Researcher: A tyrosine on one of the target's helices meets several side chains of our nanobody. The target is a bacterial replication protein: MAKKLPPAKDWKSREIKDWNSHTFFAYLCDAHRQRRGIDYFSAKGIKIDVSMIKRMYDEFGKEETKMFIDECLKQYRGSAQFKVATFWFMSTYMKAQVMPDVQLAMQRQKQIAVEQDDMDDIEF

The starting nanobody, numbered sequentially along the chain like the target, is: QVQLQESGGGLVQAGGSLRLSCAASGSTVSDHDMTWYRQAPGKQREWVATMLPNGGTAYASSVEGRFTLSRDNAKNTVYLQMNSLKPEDTAVYYCNLRKDDEHYWGQGTQVTVSS

Predicted starting complex, target first:
């Protein structure tokens, strides 16, 4: 079924399965402003940010990538010379710890949903 | 041939303080991102704090306000001052130097905080 999607930058109007790298970048900018009170700036440029984001959700999944951004923003505390929590920093220094935790949390979420849904009568 | 040597770990009671040192050879600490990680038993290695060449610092929210990075360029050493220690801070602490997208690691130093 071909259905016209909302604009890619309008992350609030898209289901996560329909987010692309520009949707994620718009989300990152909005979440950063909400959490830090300042505008997001790319460390290596917007093209590199969107490429790194796409590589991440291609490898780990879109829901996992959103949770990764959220968790990194929660954990980051920068000094005056390091105020912006850039995606490059998250990917370089925080991914090795944060992404496995996100993957475990997603597994728990899926397990709880299966136990609460009565769809587990499917044969093996 | 970058080498890092951590020291200063040990056993301390909750509320106490320790200062970790990371002495580098084969590269200059003020030219590179210097990062502390920690790993508790059964957990993933956790980012703790990073110092940039320009002196900017970033901390994980779990340690902000309690831990402080500093460096002594004459000794080519980075320090992590850890105050108000909690049992949750118990871990092996690792120093990391990033040079040309390669990461160099020390052997780690054990920090144990008893309640």
């Amino acid at each position: 079924m071909a259905k016209k999607l909302p604009p890619a930058k309008d992350w609030k109007s898209r289901e996560i399965k329909d987010w692309n790298s520009h949707t994620f970048f718009a989300y990152l900018c909005d979440a950063h402003r909400q959490r830090r009170g300042i505008d997001y700036f790319s460390a290596k440029g917007i093209k590199i940010d969107v490429s790194m984001i796409k590589r991440m959700y291609d490898e780990f999944g879109k829901e996992e990538t959103k949770m990764f951004i959220d968790e990194c923003l929660k954990q980051y505390r920068g000094s005056a010379q390091f105020k912006v929590a850039t995606f490059w920093f998250m990917s370089t220094y925080m991914k090795a710890q944060v992404m496995p935790d996100v993957q475990l949390a997603m597994q728990r979420q899926k397990q709880i949903a299966v136990e609460q849904d009565d769809m587990d009568d499917i044969e093996f | 041939q970058v080498q890092l040597q951590e020291s200063g770990g040990g056993l301390v009671q909750a509320g106490g303080s320790l200062r970790l040192s990371c002495a580098a050879s084969g590269s200059t600490v003020s030219d590179h991102d210097m990062t502390w990680y920690r790993q508790a038993p059964g957990k993933q290695r956790e980012w703790v704090a990073t110092m940039l060449p320009n002196g900017g610092t970033a901390y994980a929210s779990s340690v902000e306000g309690r831990f402080t990075l500093s460096r002594d360029n004459a000794k080519n050493t980075v320090y992590l001052q850890m105050n108000s220690l909690k049992p949750e801070d118990t871990a092996v602490y690792y120093c990391n130097l990033r040079k040309d997208d390669e990461h160099y690691w020390g052997q780690g130093t054990q920090v144990t905080v008893s309640s």

How do they fit together?

Modeller: Every structure and binding effect here is computed, with no experimental measurement behind it. That tyrosine, target Y93, meets binder D33, T35, W47 and R98. Nearby, binder residues 57 to 61 run alongside target Q75 to S79, joined by backbone hydrogen bonds. Each variant is compared with the template, the best design so far.

Researcher: True or false: N54S in CDR2 with R98H in CDR3 would cost the binder some binding.

Modeller: False; it is predicted to gain, and becomes the template. Like the arginine, H98 rests against target W88 and Y93 and hydrogen-bonds to Y93. Position 54 still only grazes target Q81, while binder W47 gains a backbone hydrogen bond to target Q97. A compact ring may suit these aromatics, but neither mutation can be credited alone.

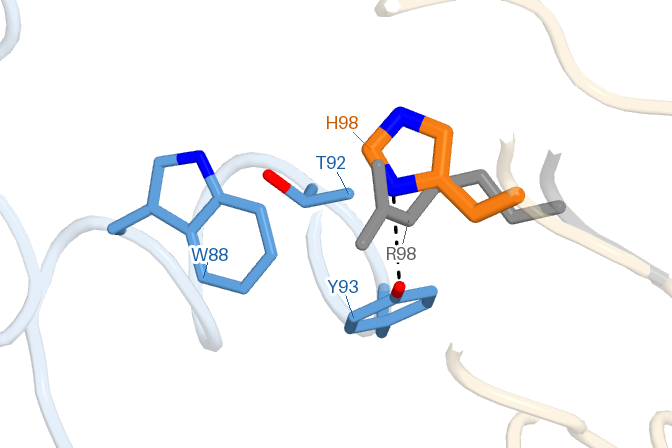
R98H beside target W88, T92 and Y93, with the old side chain gray, the new one orange and target residues blue. In every panel, a dashed line is a polar contact in that particular model; a bond that most other predictions lack is treated as absent in the text.

Researcher: Does D33S, in CDR1, retain, exceed or fall short of the template's binding?

Modeller: It falls far short in the prediction. D33 touches and hydrogen-bonds to target Y93; with serine, no reliable complex emerges. A carboxylate is a good acceptor for a tyrosine hydroxyl, and serine may be too short to substitute.

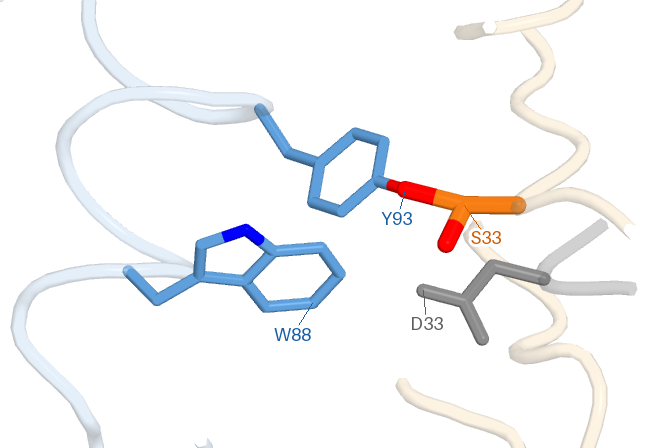
D33S with target W88 and Y93.

Researcher: Evaluate T57N, in CDR2: better, worse or equivalent?

Modeller: A much worse predicted binder, with no convincing placement. T57 hydrogen-bonds to target S79 through the backbone. Asparagine has the same backbone atoms, so I suspect threonine's branched side chain helps hold the chain extended.

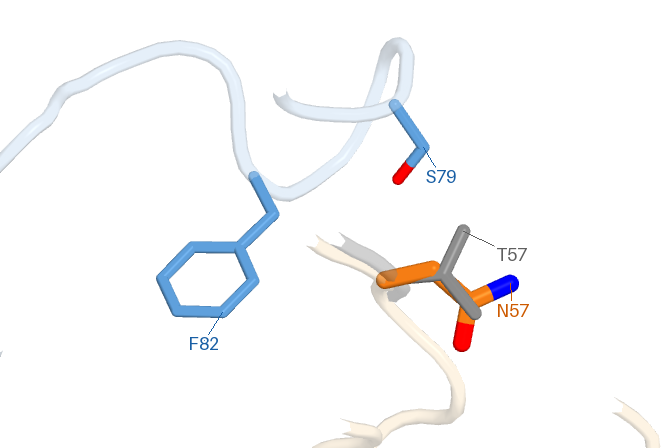
T57N with target S79 and F82.

Researcher: Is Y59F, also in CDR2, a stronger binder?

Modeller: No, it is expected to bind about as well, so the template stays. The backbone bond to target R77 persists, though binder W47 loses contact with target Y93. The hydroxyl at 59 appears dispensable.

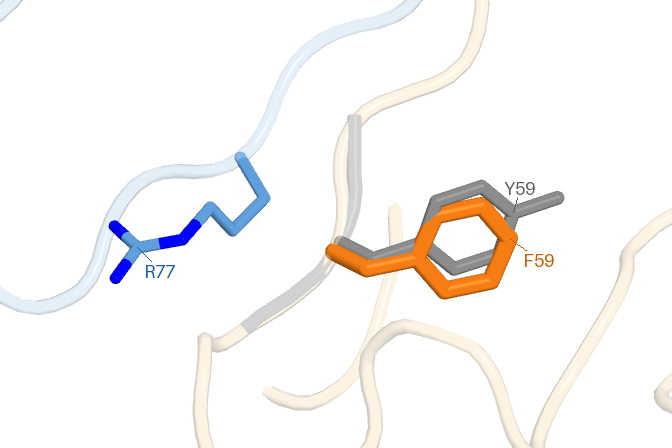
Y59F with target R77.

Researcher: True or false: Y59P with N96D, in CDR3, would cost binding.

Modeller: True; the predicted loss is large, and the binding mode becomes uncertain. Proline lacks a backbone NH, which could disrupt pairing with target R77. However, N96D also puts a charge where the binder brushes target Y93, so either could be responsible.

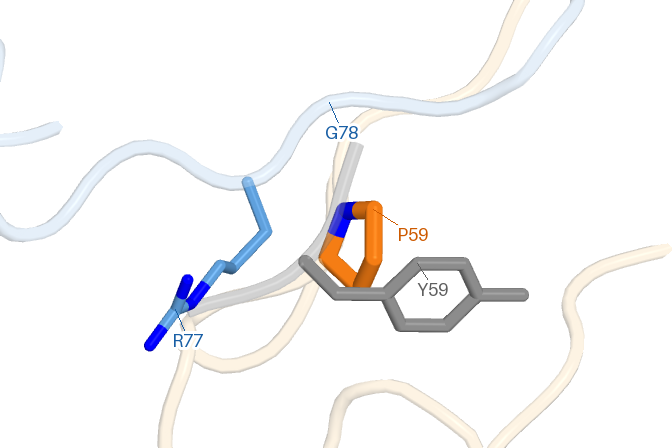
Y59P with target R77 and G78.

Researcher: Does the CDR2 pair L52Y and T57A retain, exceed or fall short?

Modeller: It is computed to fall far short, without a dependable pose. L52 lies against target F82, where tyrosine may be too bulky, and alanine removes the branching beside target S79. Their effects cannot be separated.

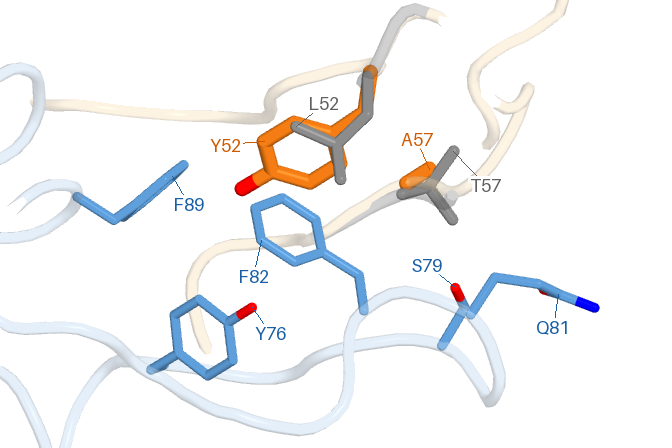
L52Y and T57A laid onto the template's pose, with target Y76, S79, Q81, F82 and F89.

Researcher: And T57Y: better, worse or equivalent?

Modeller: Much worse, by prediction. Yet the hydrogen bonds to target S79 survive, and the tyrosine adds packing there; the only loss is binder W47's backbone bond to target Q97. The contacts hardly explain such a drop, although a preference for small, branched threonine would fit all three replacements.

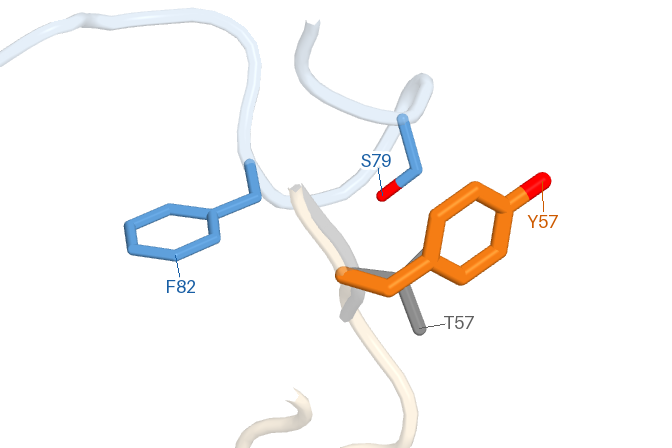
T57Y with target S79 and F82.

Researcher: Is Y59V a stronger binder?

Modeller: Yes, it is predicted to be stronger and becomes the template. V59 keeps the backbone bond to target R77, and binder E64 gains a salt bridge to that arginine, although binder W47 loses its Y93 contact and Q97 bond. Valine favors extended backbone, which may suit pairing with the target's strand.

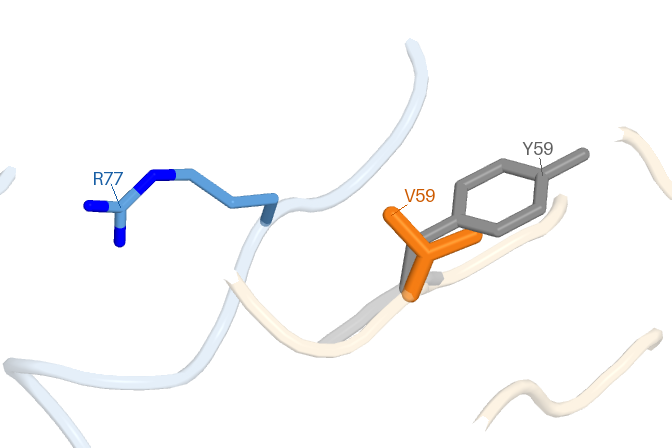
Y59V with target R77.

Researcher: True or false: T50F with V59Q, both in CDR2, would cost binding.

Modeller: True; much predicted binding is lost, and no trustworthy pose remains. T50 sits against target F89, where another ring may not fit, while glutamine gives up valine's branching opposite target R77. Either could contribute.

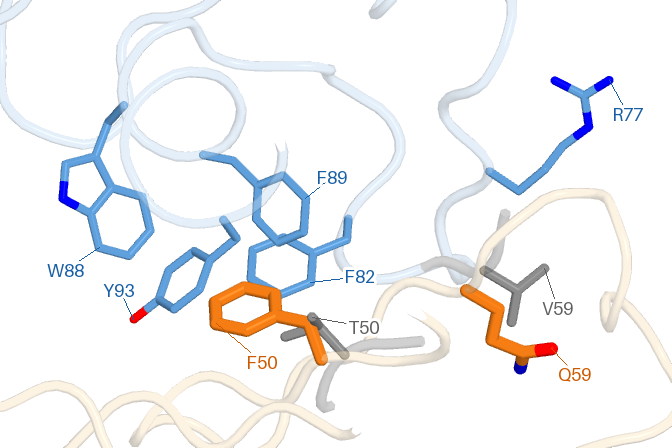
T50F and V59Q with target R77, F82, W88, F89 and Y93.

Researcher: Does L52N retain, exceed or fall short of the template?

Modeller: It exceeds it in the prediction and is carried forward. Asparagine keeps leucine's contact with target F82 and adds a hydrogen bond to target Q81's backbone. Binder T50 now reaches F82 too, while binder G56 loses its backbone bond to Q81. A small amide plausibly suits a loop offering both a ring and free backbone groups.

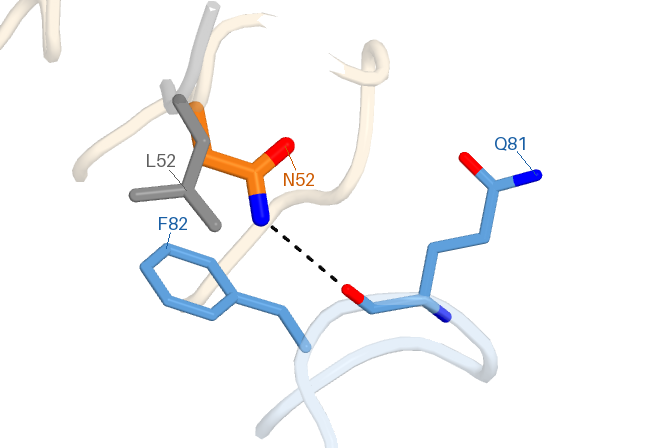
L52N with target Q81 and F82.

Researcher: Evaluate T35Y, in CDR1: better, worse or equivalent?

Modeller: A far worse modelled binder, which cannot be placed with confidence. T35 only just reaches target Y93, but that light contact need not mean spare room. A large ring probably crowds the interface.

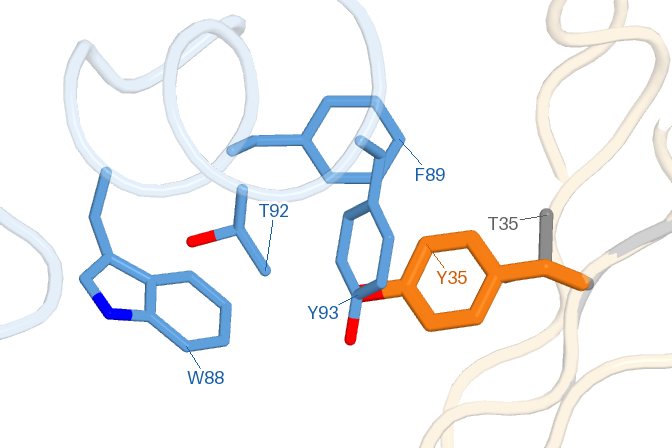
T35Y laid onto the template's pose, with target W88, F89, T92 and Y93.

Researcher: Is T50Y a stronger binder?

Modeller: No, it is predicted to be much weaker, with no settled pose. T50 nestles against target F82 and F89, and tyrosine may overfill that space.

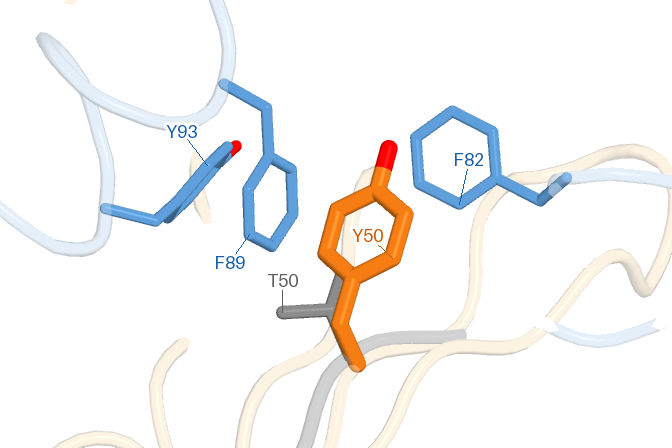
T50Y with target F82, F89 and Y93.

Researcher: True or false: T50V would cost binding.

Modeller: True; the computed loss is large, and the pose against target F82 and F89 is no longer reliable. Valine is nearly threonine's shape, so bulk cannot be the whole story. The hydroxyl may matter, though it shows no hydrogen bond to the target.

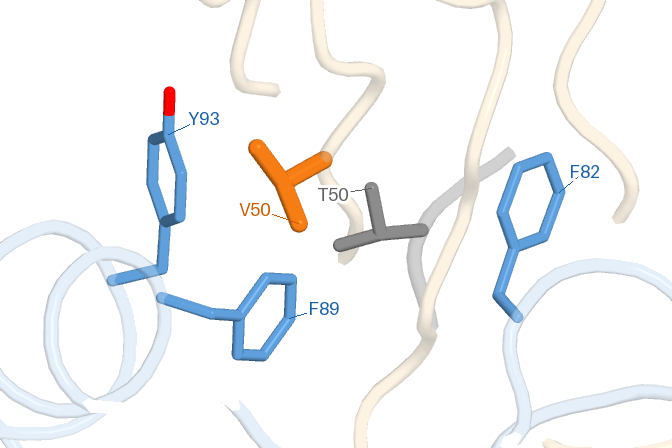
T50V with target F82, F89 and Y93.

Researcher: Does G55Q, in CDR2, retain, exceed or fall short?

Modeller: It retains predicted binding and is not adopted. Glycine skims target Q81, whereas glutamine makes no lasting contact. Binder H103 picks up packing and a hydrogen bond to the backbone at target T92, without net benefit.

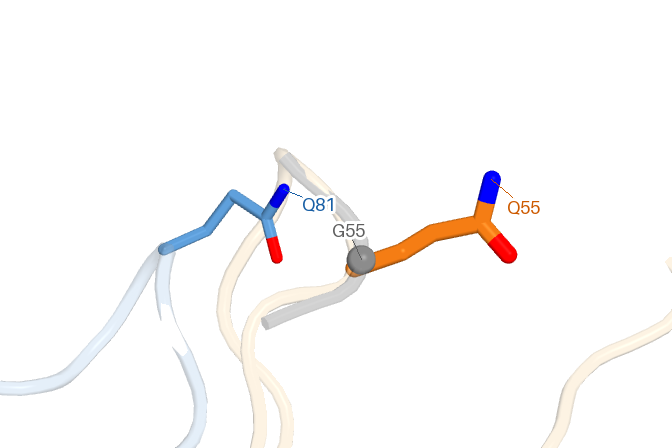
G55Q with target Q81.

Researcher: Evaluate H98L: better, worse or equivalent?

Modeller: Equivalent in the prediction, so H98 stays. Histidine touches target W88, T92 and Y93 and hydrogen-bonds to Y93; leucine keeps only W88. Binder Y37 also loses its bond to target Y93's backbone. Perhaps hydrophobic packing on the tryptophan compensates.

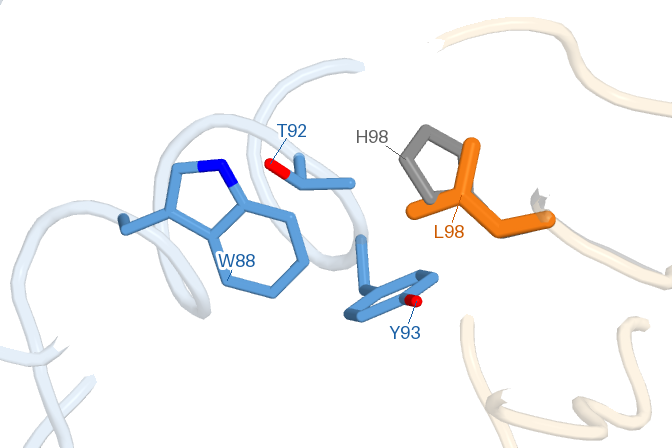
H98L with target W88, T92 and Y93.

Researcher: Is T50M a stronger binder?

Modeller: No, its expected binding is far weaker, and its placement is doubtful. Even flexible methionine does not replace threonine against target F82 and F89. The position seems to need both small size and polarity.

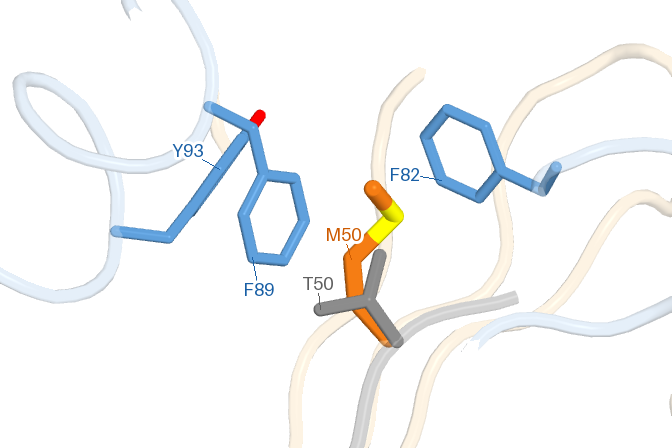
T50M with target F82, F89 and Y93.

Researcher: True or false: D33I would cost binding.

Modeller: True; predicted binding drops sharply, leaving no credible complex. Isoleucine's side chain cannot hydrogen-bond to target Y93. Together with serine's result, this suggests that aspartate's reach and accepting ability both matter.

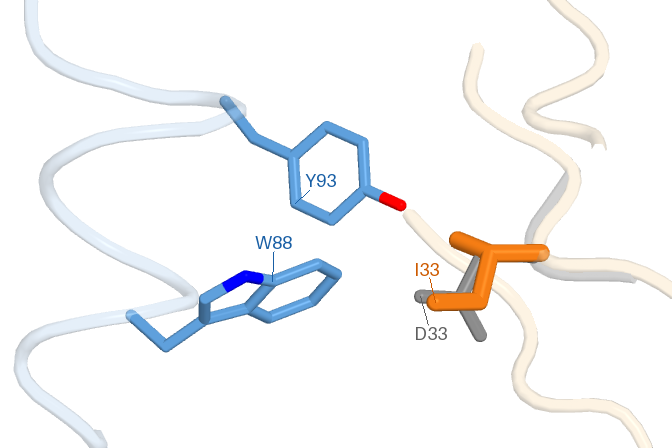
D33I laid onto the template's pose, with target W88 and Y93.

Researcher: Which design is best overall?

Modeller: The one carrying L52N, N54S, Y59V and R98H. It has a confidently modelled interface and far better predicted binding than the start: QVQLQESGGGLVQAGGSLRLSCAASGSTVSDHDMTWYRQAPGKQREWVATMNPSGGTAVASSVEGRFTLSRDNAKNTVYLQMNSLKPEDTAVYYCNLHKDDEHYWGQGTQVTVSS

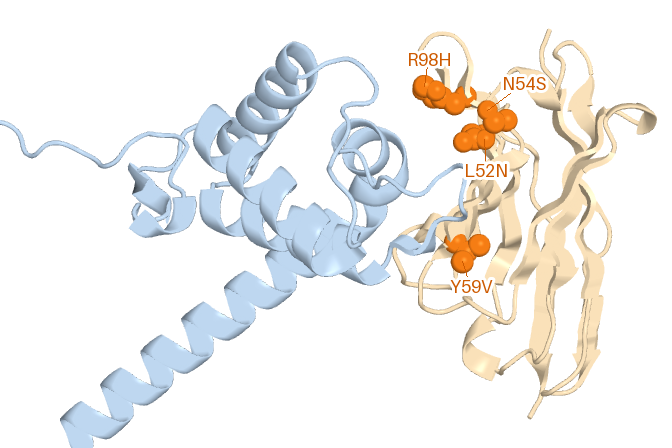
The final complex, with the target pale blue, the binder pale orange and side chains that differ from the start as orange spheres.

Researcher: What does this target want from a binder?

Modeller: The predictions favor an aspartate at binder 33 bonding to target Y93, and a small threonine at 50 against target F82 and F89. Binder W47 covers target Y76, F89, Y93 and M94, though it was never varied. Along the target's Q75 to S79, they favor backbone pairing with branched T57 and V59, plus a salt bridge from binder E64 to target R77. Asparagine at 52 suits the target's Q81 and F82 loop, while 55 tolerates glutamine and 98 takes histidine or leucine.

They argue against bulky rings at binder 35, 50 and 57, hydrophobic replacements at 33 and 50, serine at 33, asparagine at 57 and, less certainly, proline within the paired stretch.